# Mutating a minibinder against a Sitophilus odorant-binding protein

The target is general odorant-binding protein 72-like from Sitophilus, or possibly one domain of it.

Target sequence: MSQFTKYFVFLLCASSTLAMFDESTLSDDMKKMFKILHDICVNQSGASEALINKLKIAEFPEGDKNIKCYVKCLLVQTGAMDLQGNVDVEAAMDAIPDALKDGIRVGAQHCVAKFDHVTDHCQKAYLLVQCLYEVDAEAYMMV

Starting binder sequence: MEEEIIKKMGKPTREDMEEIKELMEEIEKELKKDKKNSKQKKLVLFLLKRIRRNQIEEFIEEKQ

Computed backbone of the complex, before any changes:
Amino acid sequence: MSQFTKYFVFLLCASSTLAMFDESTLSDDMKKMFKILHDICVNQSGASEALINKLKIAEFPEGDKNIKCYVKCLLVQTGAMDLQGNVDVEAAMDAIPDALKDGIRVGAQHCVAKFDHVTDHCQKAYLLVQCLYEVDAEAYMMV
Amino acid sequence: MEEEIIKKMGKPTREDMEEIKELMEEIEKELKKDKKNSKQKKLVLFLLKRIRRNQIEEFIEEKQ
Repeated sequence: MSQFTKYFVFLLCASSTLAMFDESTLSDDMKKMFKILHDICVNQSGASEALINKLKIAEFPEGDKNIKCYVKCLLVQTGAMDLQGNVDVEAAMDAIPDALKDGIRVGAQHCVAKFDHVTDHCQKAYLLVQCLYEVDAEAYMMV
Repeated sequence: MEEEIIKKMGKPTREDMEEIKELMEEIEKELKKDKKNSKQKKLVLFLLKRIRRNQIEEFIEEKQ
């Protein structure tokens, strides 16, 4: 196999992995679901769109209760957090494509253990998402 | 039983639940017609069902 062919195959594999979350390959169904989830959690939290846009670029403003409760709403709706603020990592993995589960599991276990003592659900969710970004920035996604 | 609960919800949430139902029906038709992207469509259905259930549970708890 030529040197050029080896590099070409490697680039295609990386591209296919990234393309799973590429907007050009995402179904309209996924985009519609994201919009519904966004609207539900804006309505429940009162979070501003300006602050949500900061979350999308991994900026985490402090001092706003509503943006923290927006994140909590996202975790609750996807099944990562229950209504009592408990986080079950295996239940959270059910919302994640199989190809990504093993890579995310260890980081998620670490972050959940780190903030298990936090009792305010909105604050807990906000700390968890920041921790998850710190341990795996490339797996980070916000709606 | 779920439909009766959803009818009692406020307008923004009720409309969201109706939109979820329509999207789920559309995806189910797509899966019967064509197996392309079936893993992604099944994940979307799973998440939509979870969102709908969680909204119903939150509504019930709020009324108590």

Every structure and effect described here comes from computer prediction rather than measurement.

## E30S, L47F and Q55L

Binder E30 lies near the like-charged target D29, L47 rests on target M33 and A95, and Q55 hydrogen-bonds to target Q44 and Q77. How does a design with E30S, L47F and Q55L compare with the baseline, the best design so far, which here is the starting binder?

It is predicted to bind much more weakly and has no reliable placement on the target. A bulkier ring at 47 or the loss of hydrogen bonding at 55 could be responsible, but their effects cannot be separated.

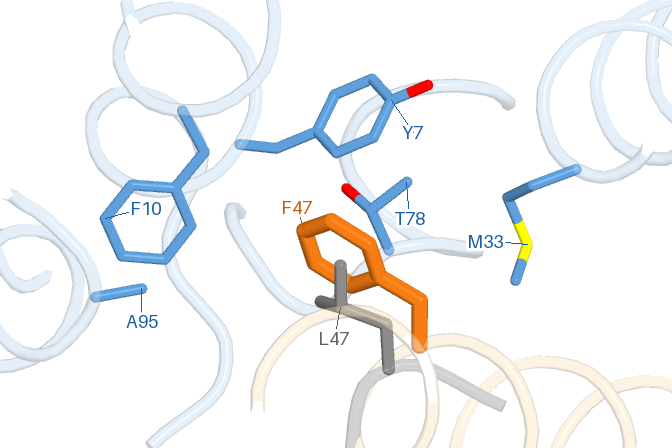
L47F is shown with target Y7, F10, M33, T78 and A95, with the old side chain in gray, the new one in orange and target residues in blue. In every panel, a dashed line is a polar contact in that particular model; a bond that most other predictions lack is treated as absent in the text.

## V44P, L47N and E61M

Binder V44 sits against target D29, M30 and M33, L47 against target M33 and A95, and E61 only grazes target L83 and Q84. What follows from V44P, L47N and E61M?

The design comes out far behind in the prediction, without a dependable bound structure. Proline tends to disrupt helices, and asparagine is a polar substitute for a hydrophobic contact, so either may contribute.

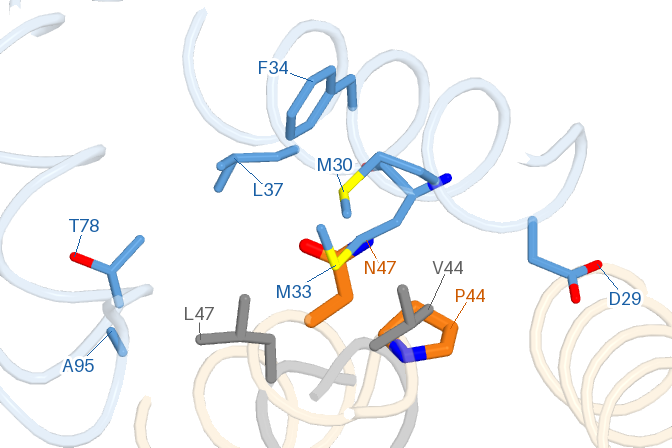
V44P and L47N are overlaid on the baseline pose, near target M30, M33 and A95.

## E30K, Q40K and L43Y

Binder E30 is close to target D29, Q40 touches target M30, and L43 lies on target A95 and P97. What do E30K, Q40K and L43Y do?

Together they are predicted to weaken binding sharply. Lysine at 30 could in principle pair with target D29, but the binder's position becomes too uncertain to check this or to identify a cause.

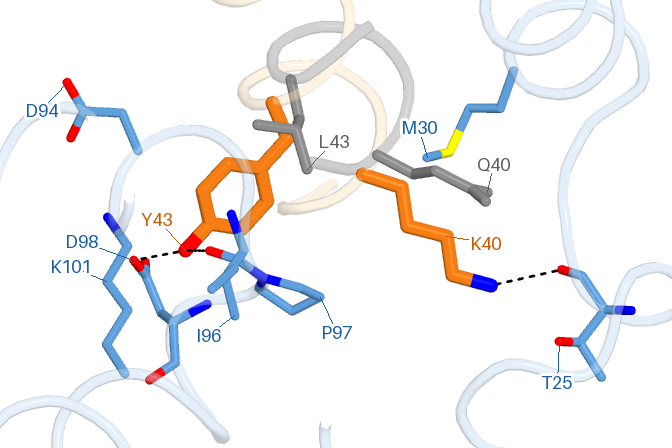
L43Y and Q40K appear with target M30, D94, P97 and D98.

## E19D, Q40E and R50V

Binder E19 contacts target I36, and Q40 contacts target M30. Binder R50 lies along target T78 and G79, hydrogen-bonding to the T78 backbone. How do E19D, Q40E and R50V fare?

The prediction puts them far behind and gives no trustworthy arrangement of the two proteins. Valine cannot make arginine's side-chain hydrogen bond, which is one possible cost among several.

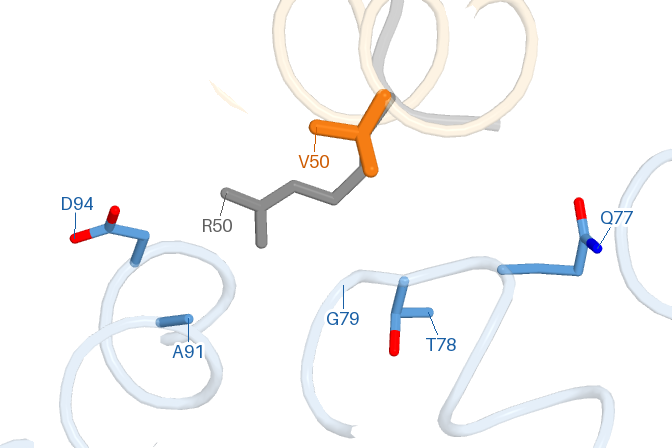
R50V is drawn with target Q77, T78, G79, A91 and D94.

## I51M

Binder I51, in the third helix, rests against target L37 and Q77. What happens when I51M replaces it with a longer, unbranched side chain?

Predicted binding drops steeply, and the binder has no well-defined place on the target. The contacts do not explain such a large response to exchanging one hydrophobic residue for another.

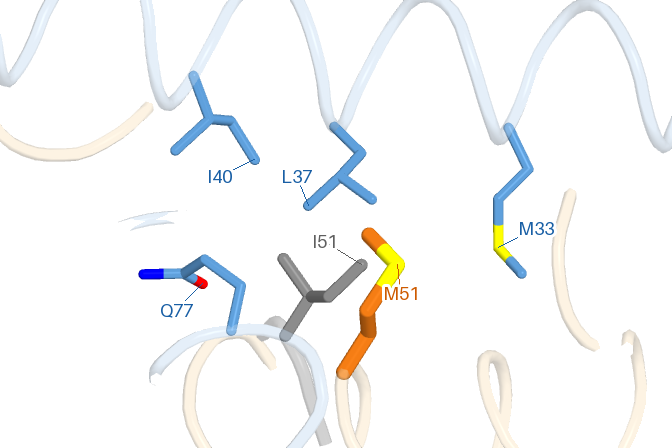
I51M is shown among target M33, L37, I40 and Q77.

## Q40E

Binder Q40 touches target M30. What is the effect of Q40E alone, which keeps the shape but adds a negative charge?

It comes out far behind in the prediction, with no credible bound pose. Repulsion from acidic target residues such as D29 is a possible reason, though no contact demonstrates it. This mutation could suffice to explain the earlier loss with E19D and R50V.

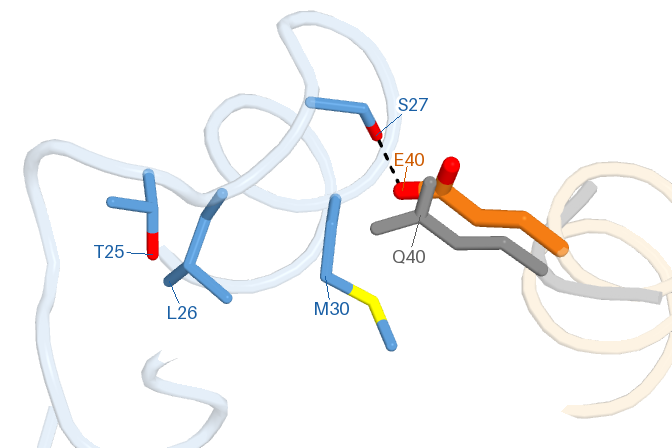
Q40E appears beside target T25, L26, S27 and M30.

## V44R, L48K and E61H

Binder V44 and L48 both press on target M33, with V44 also meeting target D29 and M30. Binder E61 brushes target L83 and Q84. Where do V44R, L48K and E61H leave the design?

They are predicted to weaken binding greatly, and its placement is unreliable. Two long, charged side chains probably suit the hydrophobic surface around target M33 poorly, although neither is tested alone.

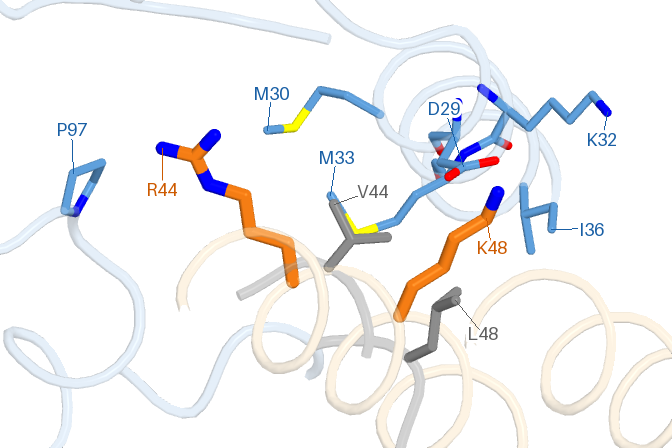
V44R and L48K are superimposed on the baseline pose, with target D29, M30, K32 and M33.

## K11E, D16F and E57K

Binder D16, in the second helix, lies against target I40, while K11 and E57 have no consistent target partners. What comes of K11E, D16F and E57K?

This design is predicted to strengthen binding and becomes the baseline. Binder F16 spreads across target D39, I40 and N43, and P12 now meets target N43. Binder E11 has no steady contact, and K57 just grazes target L83. A ring plausibly covers target I40 better than an aspartate does, while removing a negative charge near target D39. Still, the gain belongs to the three mutations together.

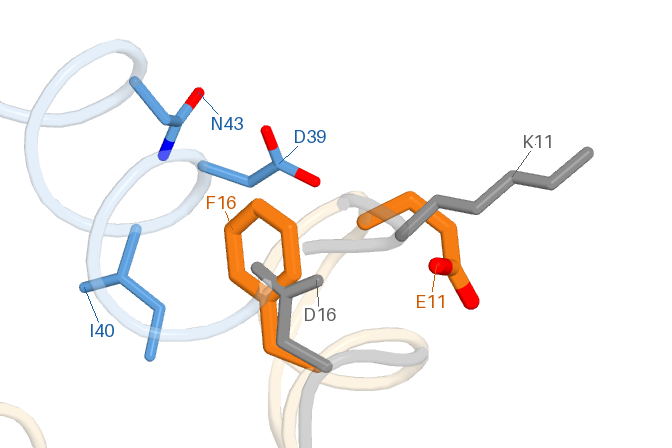
D16F and K11E are shown with target D39, I40 and N43.

## E30R, V44L and F46Y

Binder E30 faces the like charge of target D29, V44 touches target D29, M30 and M33, and F46 rests on target D94. How does the prediction respond to E30R, V44L and F46Y?

The design comes out behind, and the binder shifts on the target. Binder R30 forms a salt bridge with target D29 but also approaches the positive target K32. Binder L44 keeps valine's partners, and Y46 hydrogen-bonds to the target T78 backbone.

Some contacts appear elsewhere, but binder P12, E19 and L23 lose target N43, I36 and K32, respectively. The new polar bonds apparently do not compensate for the rearrangement.

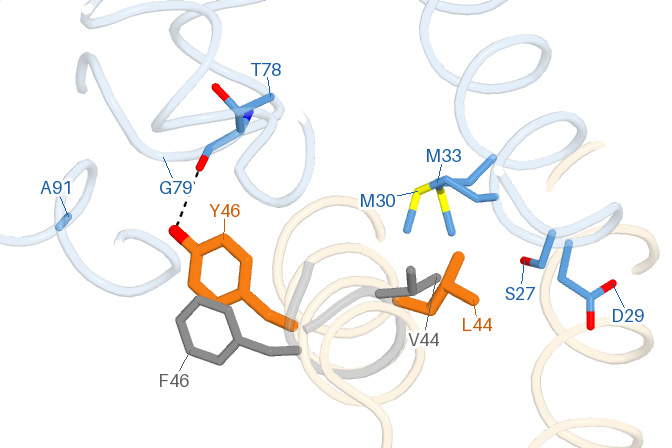
V44L and F46Y appear with target D29, M30, M33 and T78.

## I51M with K11E, D16F and E57K in place

Binder I51 still touches target L37 and Q77. What does I51M do on this baseline?

Here it is predicted to strengthen binding, and it is carried forward. Binder M51 keeps both partners and reaches target M33 and I36. Binder N54 and Q55 settle against target Q77, while R50 trades its packing on target T78 and G79 for A91.

Flexible methionine seems to fill this space more fully. Since the same mutation fell far behind in the starting binder, its benefit evidently depends on the surrounding sequence, perhaps because the pose is now better anchored.

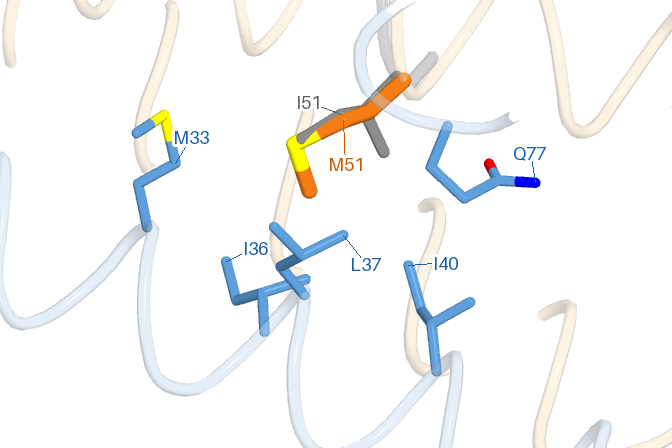
I51M is drawn with target M33, I36, L37, I40 and Q77.

## E58H

Binder E58 hydrogen-bonds to target Q44 and Q77 and leans on target L83. What does E58H change?

Predicted binding weakens. Binder H58 has no lasting target contact, although Q55 picks up a hydrogen bond to target Q44. Binder E19 also comes near the like-charged target D39. Glutamate's reach and its ability to accept hydrogen bonds from both glutamines probably matter here.

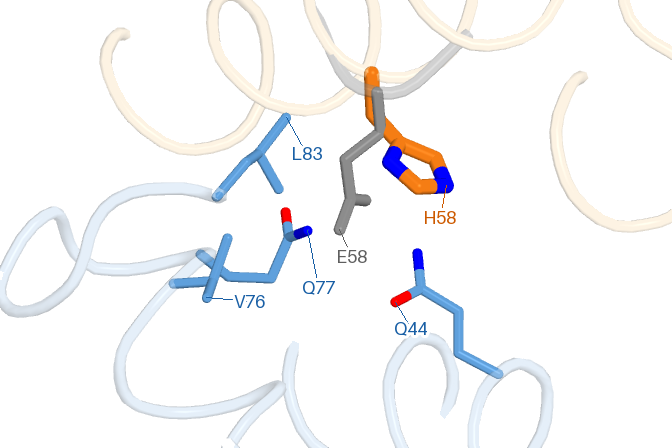
E58H is shown near target Q44, V76, Q77 and L83.

## M1S, E19N and F46M

Binder M1 has no regular target partner, E19 touches target I36, and F46 touches target D94. How do M1S, E19N and F46M compare with the baseline?

They come out ahead in the prediction, and all three are kept. Binder N19 and M46 retain their predecessors' partners, and S1 remains without one. Binder K39 gains a salt bridge with target D98, and R50 now lies against target T78 and D94.

Removing a negative charge near target D39 may help, as may a flexible neighbor for binder R50, but no mutation can be credited individually.

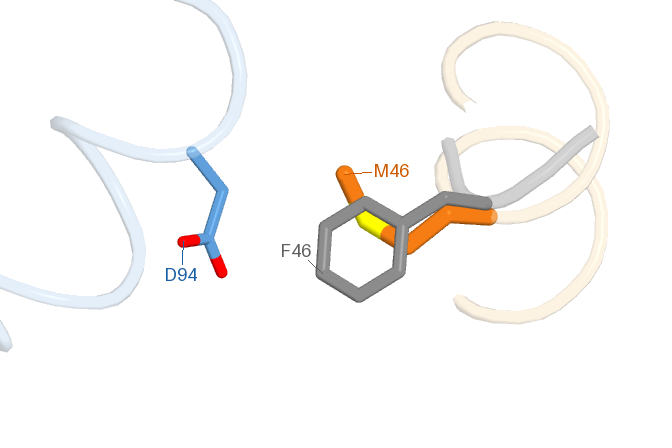
F46M appears next to target D94.

## I27R

Binder I27 rests against target D29. What happens when I27R puts a positive charge there?

The mutation is predicted to weaken binding. Binder R27 keeps the contact and forms a salt bridge with target D29, but the bridge between binder E26 and target K32 disappears. Arginine seems to disturb an existing charge network, exchanging one ion pair for another.

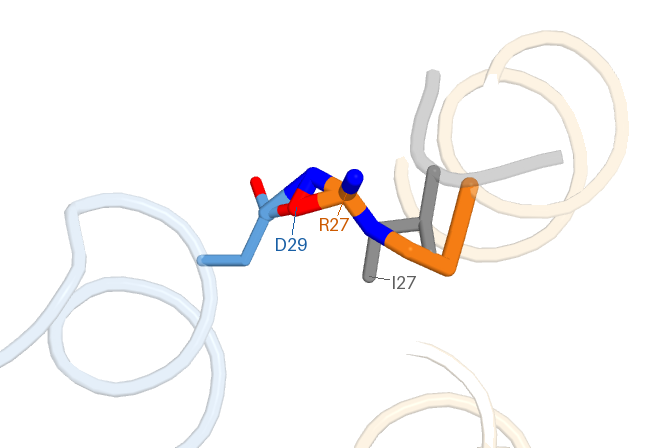
I27R is drawn beside target D29.

## I20R

Binder I20 sits on target I36. How does I20R fare?

It falls far behind in the prediction. Binder R20 only skims target I36 and I40, and binder R50, N54 and Q55 lose packing against target T78, Q77 and I40, respectively. A charged side chain probably fits this hydrophobic patch poorly, unsettling the neighboring helix as well.

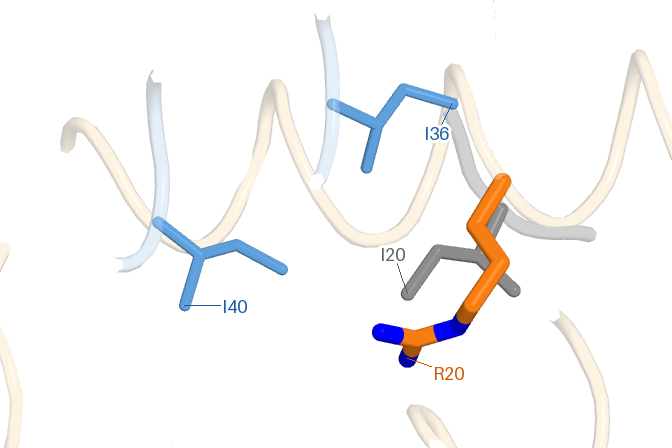
I20R is shown with target I36 and I40.

## L23P, K39T and K41E

Binder L23 lies on target K32 and M33, while K39 and K41 form salt bridges with target D98 and D29, respectively. What results from L23P, K39T and K41E?

A large loss of binding is predicted, with no reliable complex. Proline may distort the second helix, and neither of the other replacements can preserve its salt bridge. Any of these could contribute.

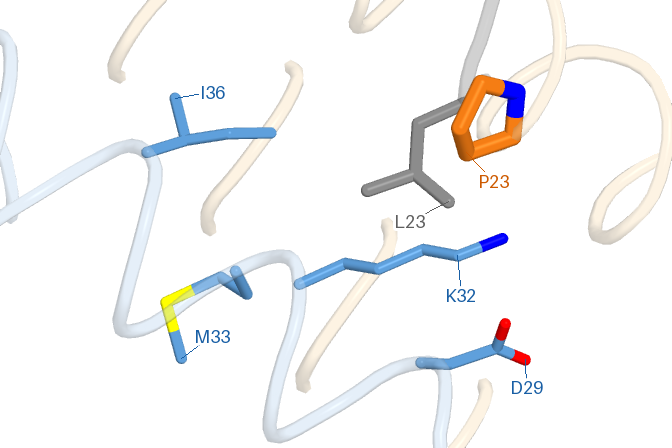
L23P appears with target D29, K32, M33 and I36.

## L43K, M46F and M51F

Binder L43 lightly touches target M30, D94 and A95, and M46 rests on target D94. Binder M51 contacts target M33, I36, L37 and Q77. What do L43K, M46F and M51F bring?

This design comes out behind in the prediction. Binder K43 remains marginal and F46 keeps target D94, while F51 gains target T78 but loses I36. Binder L23 picks up target I36, but R50 and Q55 lose packing on target A91 and Q77. A rigid ring may fit less well at 51, though reversing F46M could also cost something.

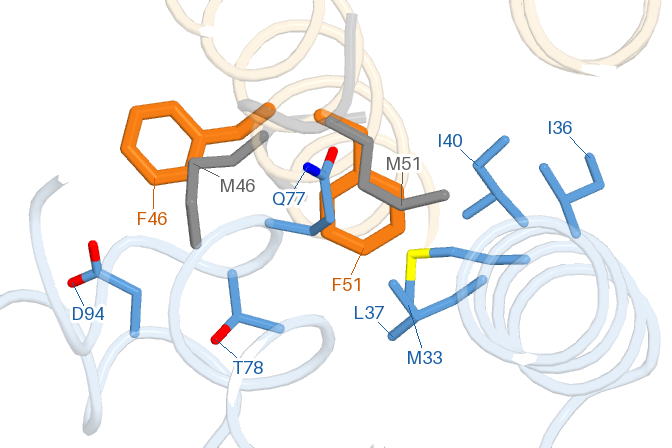
M51F and M46F are drawn with target M33, I36, L37, Q77, T78 and D94.

## R50N

Binder R50 hydrogen-bonds to the backbones of target T78 and A91 and forms a salt bridge with target D94. What is the effect of R50N?

Binding is predicted to weaken. Binder N50 merely brushes target Q77, T78 and G79. Binder M51, N54 and Q55 each lose an interaction with target Q77, despite new contacts from L47 and K57. Short, neutral asparagine probably cannot bridge the sites that arginine links.

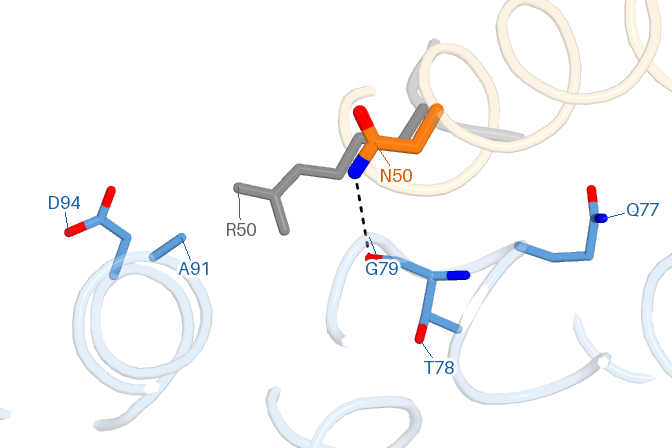
R50N is shown among target Q77, T78, G79, A91 and D94.

## L23E, E26L and L48T

Binder L23 and L48 both touch target M33, and L23 also meets target K32. Binder E26 pairs with target K32 while lying near D29. How do L23E, E26L and L48T turn out?

They land far behind in the prediction, leaving the binder's position unresolved. Making two hydrophobic contacts more polar while removing a salt bridge plausibly explains the combined loss.

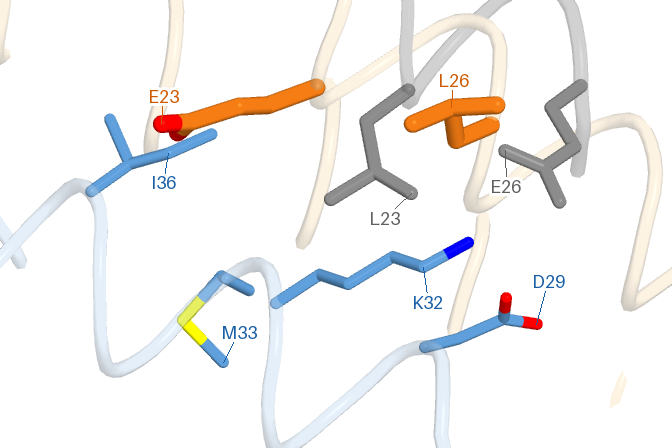
L23E and E26L are laid over the baseline pose, with target D29, K32, M33 and I36.

## What the target wants from a binder

The best design carries M1S, K11E, D16F, E19N, F46M, I51M and E57K. It comes out far ahead of the starting binder in the prediction, with a confidently modelled interface.

Final binder sequence: SEEEIIKKMGEPTREFMENIKELMEEIEKELKKDKKNSKQKKLVLMLLKRMRRNQIKEFIEEKQ

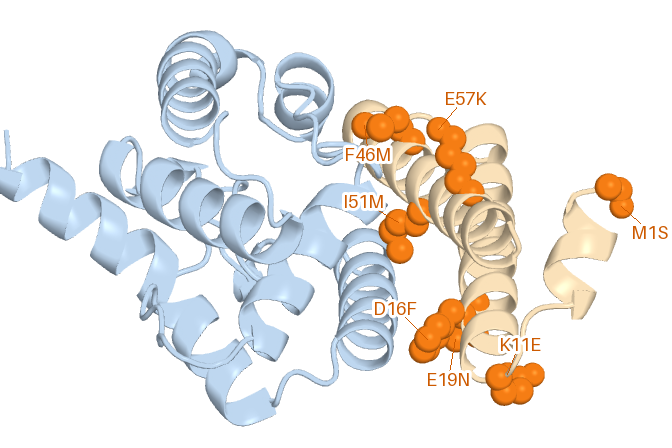
The whole final complex shows the target in pale blue and the binder in pale orange, with mutated side chains as orange spheres.

The predictions favor hydrophobic coverage of the target helix bearing M33, I36, L37 and I40. The binder supplies F16, I20 and L23 from its second helix and V44, L47, L48 and M51 from its third. Single mutations support isoleucine at 20 and, once K11E, D16F and E57K are present, methionine at 51. Evidence for the others comes from combinations.

Around this patch, the predictions favor long polar side chains on the binder: arginine at 50 for target T78, A91 and D94, and glutamate at 58 for target Q44 and Q77. Binder N54 and Q55 also hydrogen-bond to target Q77, while E26, K39 and K41 pair with target K32, D98 and D29.

They disfavor charged or polar replacements in the hydrophobic patch, proline in the contacting helices and, at least in the starting binder, glutamate at 40. Added salt bridges to target D29 bring no predicted gain, so the designs favored here preserve the existing charge network and keep isoleucine at binder position 27.